Target, an addiction module toxin of the RelE/StbE family from Pseudomonadota: MKLVWSRFALSDRDSIFSYIEAENPRAAVHVDEQIANAARRLLDFPDSGRPGRVAGTRELVIPRTSYVAAYLVDGDTVRILRVLHGAQMWPDEVTNDD

Starting antibody Fv, numbered sequentially along each chain: VH: QVQLQESGPGLVKPSETLSLTCTVSGGSMSSELLYWGWIRQPPGKGLEWIGSILYSGSTYYNPSLKSRVTISVDTSKNQFSLKMNSMTAADTAVYYCARLRRSYNAEYYGGFDYDYSYWGQGTLVTVSS VL: QSALTQPPSVSGAPGQRVAISCTGSSANIGAGAGVHWYQQLPRTAPKLLIYGNNKRASGVPDRFSGSQSGTSASLVITGLQPEDEADYFCQSYDRSVNFLVFGTGTKVTVL

Backbone model:
Amino acid sequence: MKLVWSRFALSDRDSIFSYIEAENPRAAVHVDEQIANAARRLLDFPDSGRPGRVAGTRELVIPRTSYVAAYLVDGDTVRILRVLHGAQMWPDEVTNDD
Amino acid sequence: QVQLQESGPGLVKPSETLSLTCTVSGGSMSSELLYWGWIRQPPGKGLEWIGSILYSGSTYYNPSLKSRVTISVDTSKNQFSLKMNSMTAADTAVYYCARLRRSYNAEYYGGFDYDYSYWGQGTLVTVSS
Amino acid sequence: QSALTQPPSVSGAPGQRVAISCTGSSANIGAGAGVHWYQQLPRTAPKLLIYGNNKRASGVPDRFSGSQSGTSASLVITGLQPEDEADYFCQSYDRSVNFLVFGTGTKVTVL
């Protein structure tokens, strides 16, 4: 299994890090590591997320954070599409635009 | 607030090894978005990148210096270090440690940008007999 | 050895506009790598001023602005103040040598 981050997911990680770091640099590092670790576990357990709000996707709750990773499994590849706050309005479409 | 502080000797004899340590406070090192770097500046001259390290131990070096540079990290002490062998008078400079932030850049073939968001105050290293 | 080229010095009177060029190549700025700018006040460490071509770091006044076109970038200071007298360095990533490159530095003098 291979792990791939979409450009939108990379941008989401950057935005989350900057948002948290403004108030708490240690928390920013911790949250980003939780996101990265949770994504890496999908290589062993690709179906561990729930069926996503957007058809054809799955969602993984990032432990001990309020964030959710939207992803899909395509052959031997786990593709992280977005990393979003669980309470925010989700987009009508989560694009696989790498 | 994230702060970086260099420590080590200010005087090194020719042919000896420079050893510097940077202590990080107010923040954590354990992120793949953050690189911990060394930069030097000869008196009255420009900045030269020496190299960087990830908290996992992966290193990146300036090719012109790579043969005599070793960068290491100790996350348990929130520190990273520079060793530079075979020092000469040309290596006299202010040495800075700095935190490099990786961010995604869509215009750069899907690559990354790297900017130095925090710097130490610098330490002058003089190479003299 | 790859370096970004800057003018050695520029000067202006208080209140004037000065511009600092940063010239690279197709291997760095021309490939789309972002340009970052640092201000180094006398006897101090550099401080991040502009990142990603045109984004101001926290606490940087809006009289500082950056831009990029082709293989070059520019830092502009409007409303020049005496405290802006410093050295300014650009920085980018160079794909051909796979490492970070700094500009040669520009001393800004306030007359």

All structures and binding effects described here are computed, not measured.

## Round 1: VH 31, 99, 101 and 104

Relative to the starting design, histidines in place of VH Ser31 and Arg99, asparagine in place of Arg101 and leucine in place of Tyr104 are predicted to strongly disfavor complex formation. Originally, CDR-H1 Ser31 touches target Val29. In CDR-H3, Arg99 and Arg101 form salt bridges with target Glu21 and Asp14 respectively, and Tyr104 lies against target Arg7 and Leu10. The variant cannot be placed reliably. Losing the salt bridges is a plausible cause, though no substitution is tested alone.

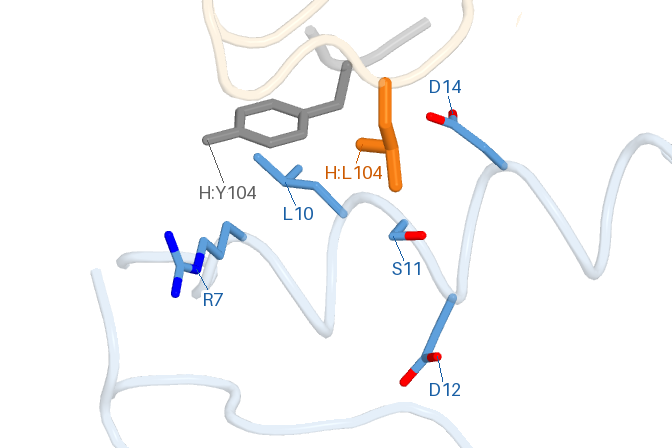
Leucine (orange) in place of VH Tyr104 (gray), overlaid on the earlier pose near target Arg7, Leu10 and Asp14 (blue). Here and below, any dashes link polar atoms that lie close in one sampled model; a bond that most other predictions lack is treated as absent in the text.

## Round 2: VH 31 and 104

Leucine in place of VH Ser31 and isoleucine in place of Tyr104 yield a much looser predicted binder. Both arginines remain, yet the pose is again uncertain. Leucine may crowd target Val29, or isoleucine may poorly replace the ring beside target Arg7 and Leu10.

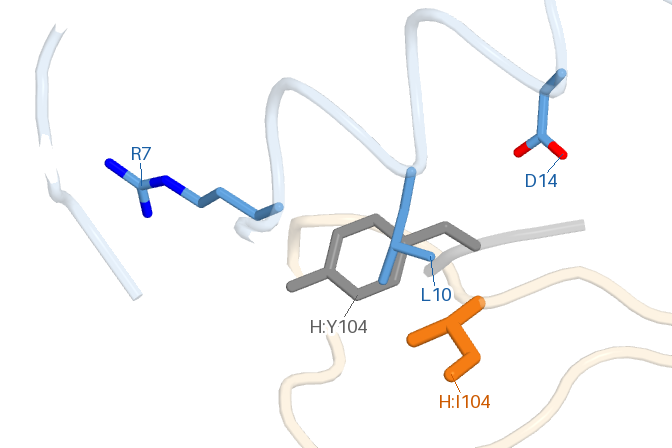
Isoleucine in place of VH Tyr104, overlaid on the earlier pose near target Arg7, Leu10 and Asp14.

## Round 3: VH 27, 28, 30 and 34

With arginine in place of VH Gly27, leucines in place of Ser28 and Ser30, and aspartate in place of Leu34, the binder is expected to hold on far more loosely. These small CDR-H1 residues originally sit near target Pro25, Arg26 and Val29, while Leu34 rests against target Phe17. No dependable pose emerges. Added bulk, or a charge beside that aromatic ring, could be responsible.

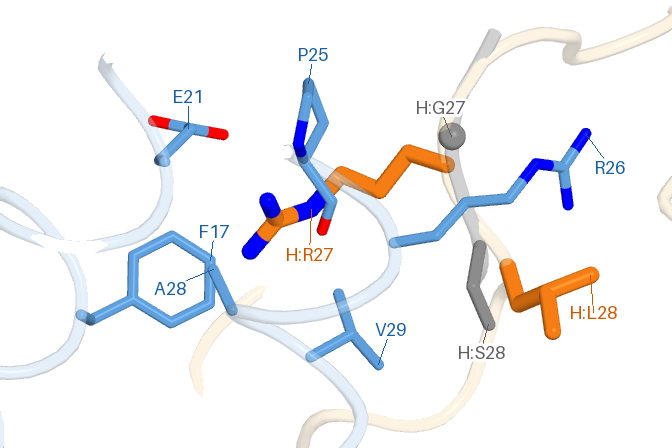
Arginine and leucine in place of VH Gly27 and Ser28, overlaid on the earlier pose near target Pro25, Arg26 and Val29.

## Round 4: VH 27 and 99

For arginine in place of VH Gly27 and tyrosine in place of Arg99, the predicted binding outlook is strongly negative. The pair brings positive charge toward target Arg26 and removes a salt bridge to target Glu21. Either could hurt, and the placement is too uncertain to tell which.

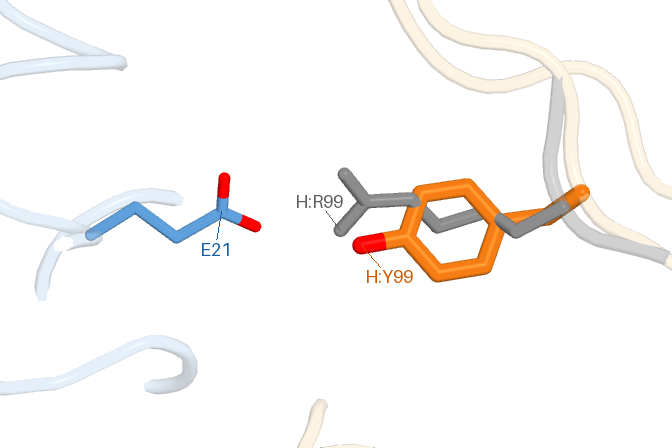
Tyrosine in place of VH Arg99, overlaid on the earlier pose near target Glu21.

## Round 5: VH 34

Tyrosine in place of VH Leu34 is predicted to disfavor complex formation. Leucine offers target Phe17 a compact nonpolar surface, and the larger ring may fit poorly in this setting, although no trustworthy pose confirms that. The starting sequence remains the working design.

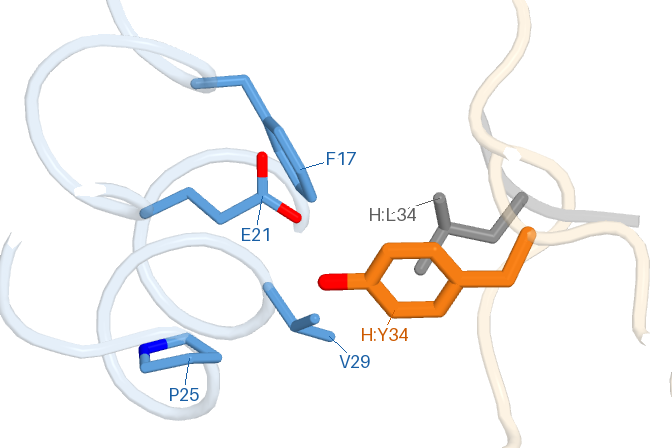
Tyrosine in place of VH Leu34, near target Phe17, Glu21 and Val29.

## Round 6: VH 28, 34, 104 and 105

Proline in place of VH Ser28, tyrosine in place of Leu34, asparagine in place of Tyr104 and glutamate in place of Asn105 yield a tighter predicted binder. The pose shifts. VH Pro28 meets target Pro25 and Arg26, where serine touched Val29. VH Tyr34 keeps target Phe17, reaches Val29 and hydrogen-bonds to Glu21. VH Asn104 contacts target Leu10 and Arg13, adding a hydrogen bond to Asp14 alongside the existing backbone one. Position 105, previously without a steady partner, now forms a salt bridge with target Arg7 and a backbone hydrogen bond to Asp14, despite their like charges.

Elsewhere, VH Arg101 gains a salt bridge to target Glu21, while VH Glu32 loses its bridge to Arg13. Since Tyr34 hurts alone, any benefit it brings seems to depend on the accompanying changes. All four substitutions enter the working design.

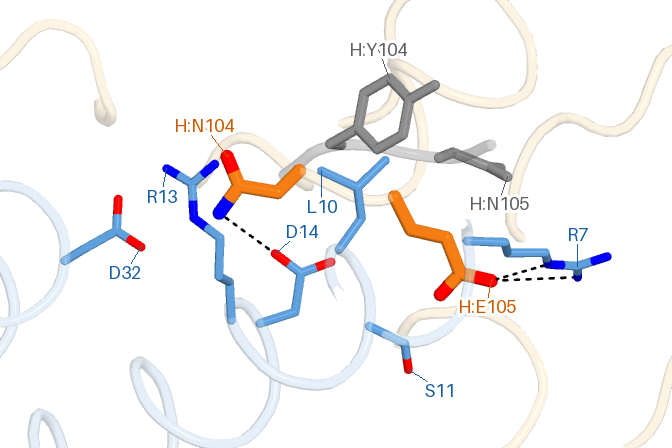
Asparagine and glutamate in place of VH Tyr104 and Asn105, with the old binder overlaid on the new pose near target Arg7, Leu10, Arg13 and Asp14.

## Round 7: VH 33

With arginine in place of VH Leu33, the binder is expected to hold on about as tightly as the working design. This CDR-H1 position keeps target Phe17, gives up Val29 and gains salt bridges to Asp14 and Asp32. However, it sits close to target Arg13, and VH Asn104 loses its extra hydrogen bond to Asp14. Gains and costs may cancel, and leucine stays.

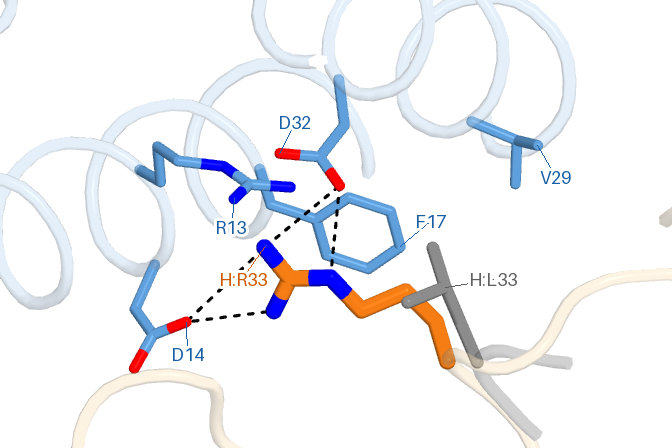
Arginine in place of VH Leu33, among target Arg13, Asp14, Phe17 and Asp32.

## Round 8: VH 107 and VL 58

For threonine in place of VH Glu107 and tryptophan in place of VL Ser58, the computed outlook is strongly negative. The original residues, in CDR-H3 and CDR-L2, only graze target Leu10 and Ala22 respectively. The variant has no reliable placement, and such faint contacts do not explain the loss.

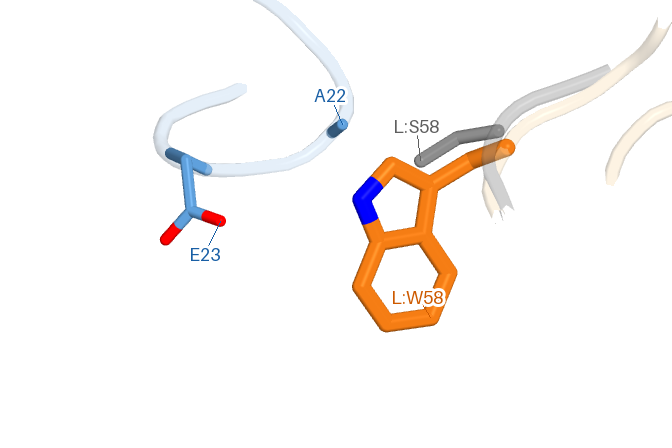
Tryptophan in place of VL Ser58, overlaid on the earlier pose near target Ala22 and Glu23.

## Round 9: VH 34

Relative to the working design, asparagine in place of VH Tyr34 is predicted to strongly disfavor complex formation. The pose becomes uncertain. Asparagine is probably too short and polar to cover target Phe17 and Val29 while reaching Glu21, as tyrosine does here.

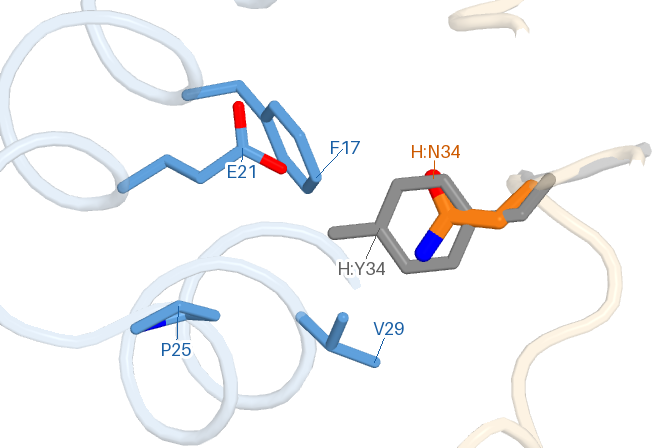
Asparagine in place of VH Tyr34, overlaid on the earlier pose near target Phe17, Glu21 and Val29.

## Round 10: VH 26

Glutamate in place of VH Gly26 yields a much looser predicted binder, with no dependable pose. Glycine only brushes target Pro25, so contacts offer little explanation. CDR-H1 may need a backbone shape here that glycine adopts more easily.

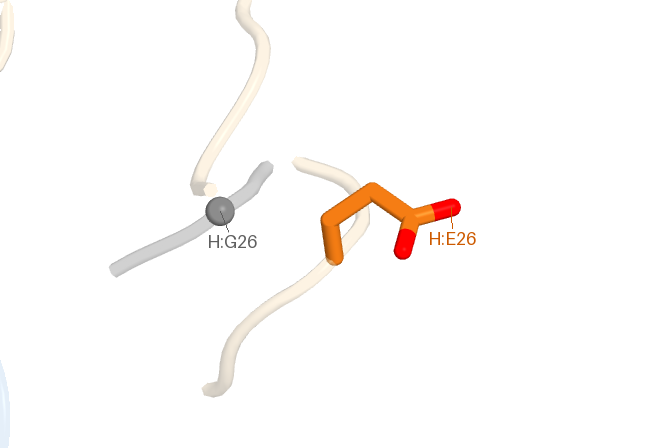
Glutamate in place of VH Gly26, overlaid on the earlier pose, with no target residue close enough to draw.

## Round 11: VH 33 and 104

With arginine in place of VH Leu33 and leucine in place of Asn104, the binder is expected to hold on far more tightly. VH Arg33 again bridges target Asp14 and Asp32. VH Leu104 keeps the contacts with target Leu10 and Arg13 and the backbone hydrogen bond to Asp14, giving up asparagine's extra bond. The backbone of VH Gly27 also gains a hydrogen bond to target Arg26.

Arg33 alone is neutral, so leucine makes the difference in its presence. With arginine engaging target Asp14, position 104 may be more useful as nonpolar cover for target Leu10. Both substitutions are carried forward.

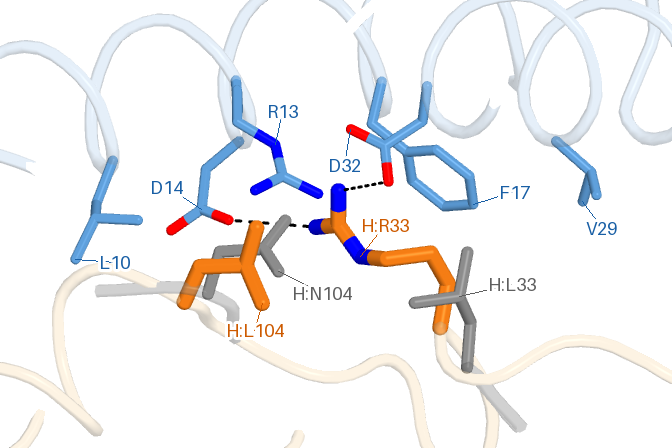
Arginine and leucine in place of VH Leu33 and Asn104, near target Leu10, Arg13, Asp14 and Asp32.

## Round 12: VH 104 and 108

For lysine in place of VH Leu104 and histidine in place of Tyr108, the predicted outlook is strongly negative. Both original residues touch target Leu10, with Leu104 also beside target Arg13 and Tyr108 beside Arg7. The variant cannot be positioned reliably. Reduced nonpolar cover and added positive charge near the arginines are both possible causes.

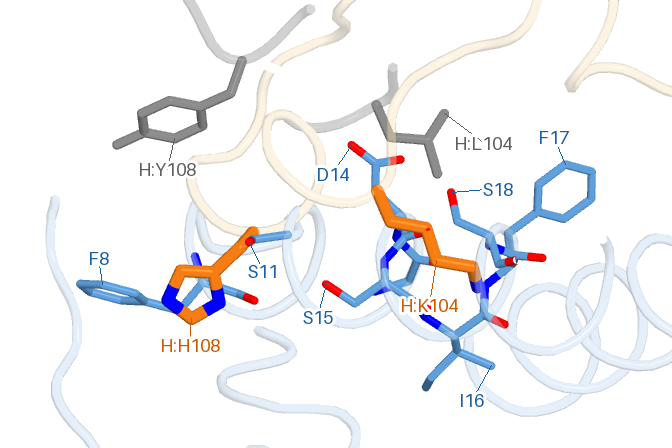
Lysine and histidine in place of VH Leu104 and Tyr108, overlaid on the earlier pose near target Ser11, Arg13 and Asp14.

## Round 13: VH 31 and 104

Valine in place of VH Ser31 and isoleucine in place of Leu104 are predicted to disfavor complex formation. Valine still touches target Val29. Isoleucine keeps the backbone bond to target Asp14 but loses Leu10, perhaps because it branches closer to the backbone. VH Tyr108 gains contact with target Trp5, while the bond from VH Gly27 to target Arg26 disappears. Neither substitution can be singled out, and neither is kept.

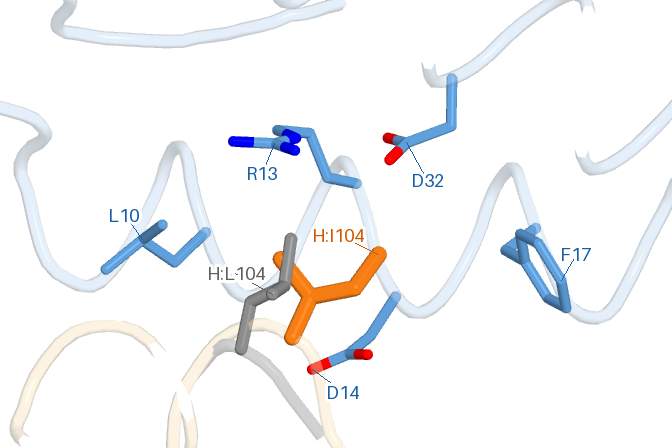
Isoleucine in place of VH Leu104, near target Leu10, Arg13 and Asp14.

## Round 14: VH 112

Arginine in place of VH Phe112 yields a tighter predicted binder and joins the working design. Although this CDR-H3 position touches target Leu10 in the starting pose, neither side chain now makes steady contact, so contacts leave the gain unexplained.

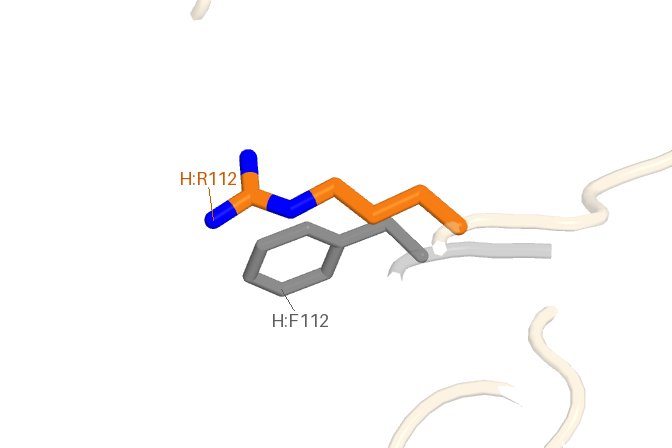
Arginine in place of VH Phe112, with no target residue close enough to draw.

## Round 15: VH 105

With aspartate in place of VH Glu105, the binder is expected to hold on more loosely. Aspartate still touches target Ser11 and keeps the backbone bond to Asp14, but loses the salt bridge to Arg7 and the hydrogen bond to Ser11. The charge is unchanged, so the shorter reach is the likely cause. Glutamate stays.

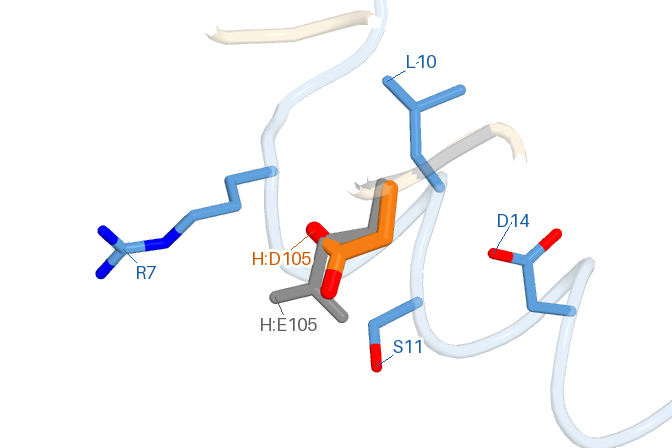
Aspartate in place of VH Glu105, near target Arg7, Ser11 and Asp14.

## What the predictions favor

The best design comes from round 14 and is predicted to bind far better than the start, with a confidently modelled interface. It carries VH Pro28, Arg33, Tyr34, Leu104, Glu105 and Arg112, with VL unchanged.

Final sequence: VH: QVQLQESGPGLVKPSETLSLTCTVSGGPMSSERYYWGWIRQPPGKGLEWIGSILYSGSTYYNPSLKSRVTISVDTSKNQFSLKMNSMTAADTAVYYCARLRRSLEAEYYGGRDYDYSYWGQGTLVTVSS VL: QSALTQPPSVSGAPGQRVAISCTGSSANIGAGAGVHWYQQLPRTAPKLLIYGNNKRASGVPDRFSGSQSGTSASLVITGLQPEDEADYFCQSYDRSVNFLVFGTGTKVTVL

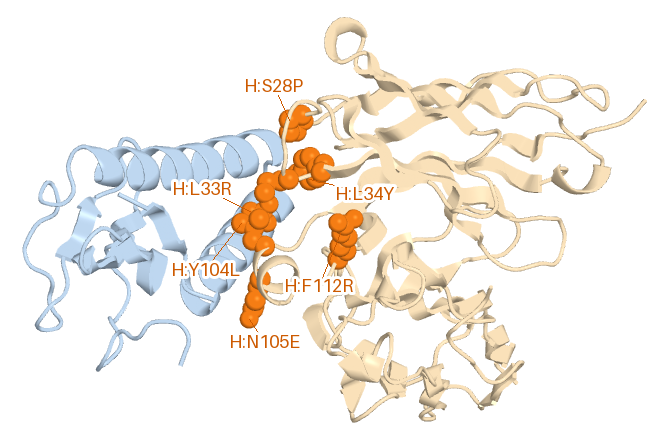
The final complex, with the target pale blue, the binder pale orange and side chains that differ from the start as orange spheres.

The predictions favor CDR-H1 and CDR-H3 meeting the target's helical surface with matched charges and nonpolar cover. Target Glu21 takes VH Arg99 and Arg101, while target Asp14 and Asp32 take VH Arg33, best paired with Leu104 against target Leu10. Target Asp14 also accepts backbone hydrogen bonds from VH 104 and 105. Target Arg7 suits an acid with the reach of VH Glu105, supported by VH Tyr108 and Tyr109. In this pose, target Phe17 and Val29 suit the ring of VH Tyr34, with VH Pro28 beside target Pro25. VH Arg112 is favored without a direct partner.

The models argue against shortening VH Glu105, putting a small polar residue at VH 34 or putting glutamate at VH 26. Replacing VH Arg99 or Arg101, enlarging VH Gly27 or Ser31, and placing isoleucine or lysine at VH 104 also fare poorly, though only in combination with other changes. A substitution that disappoints alone, like VH Tyr34 or Arg33, can still belong in a better predicted design.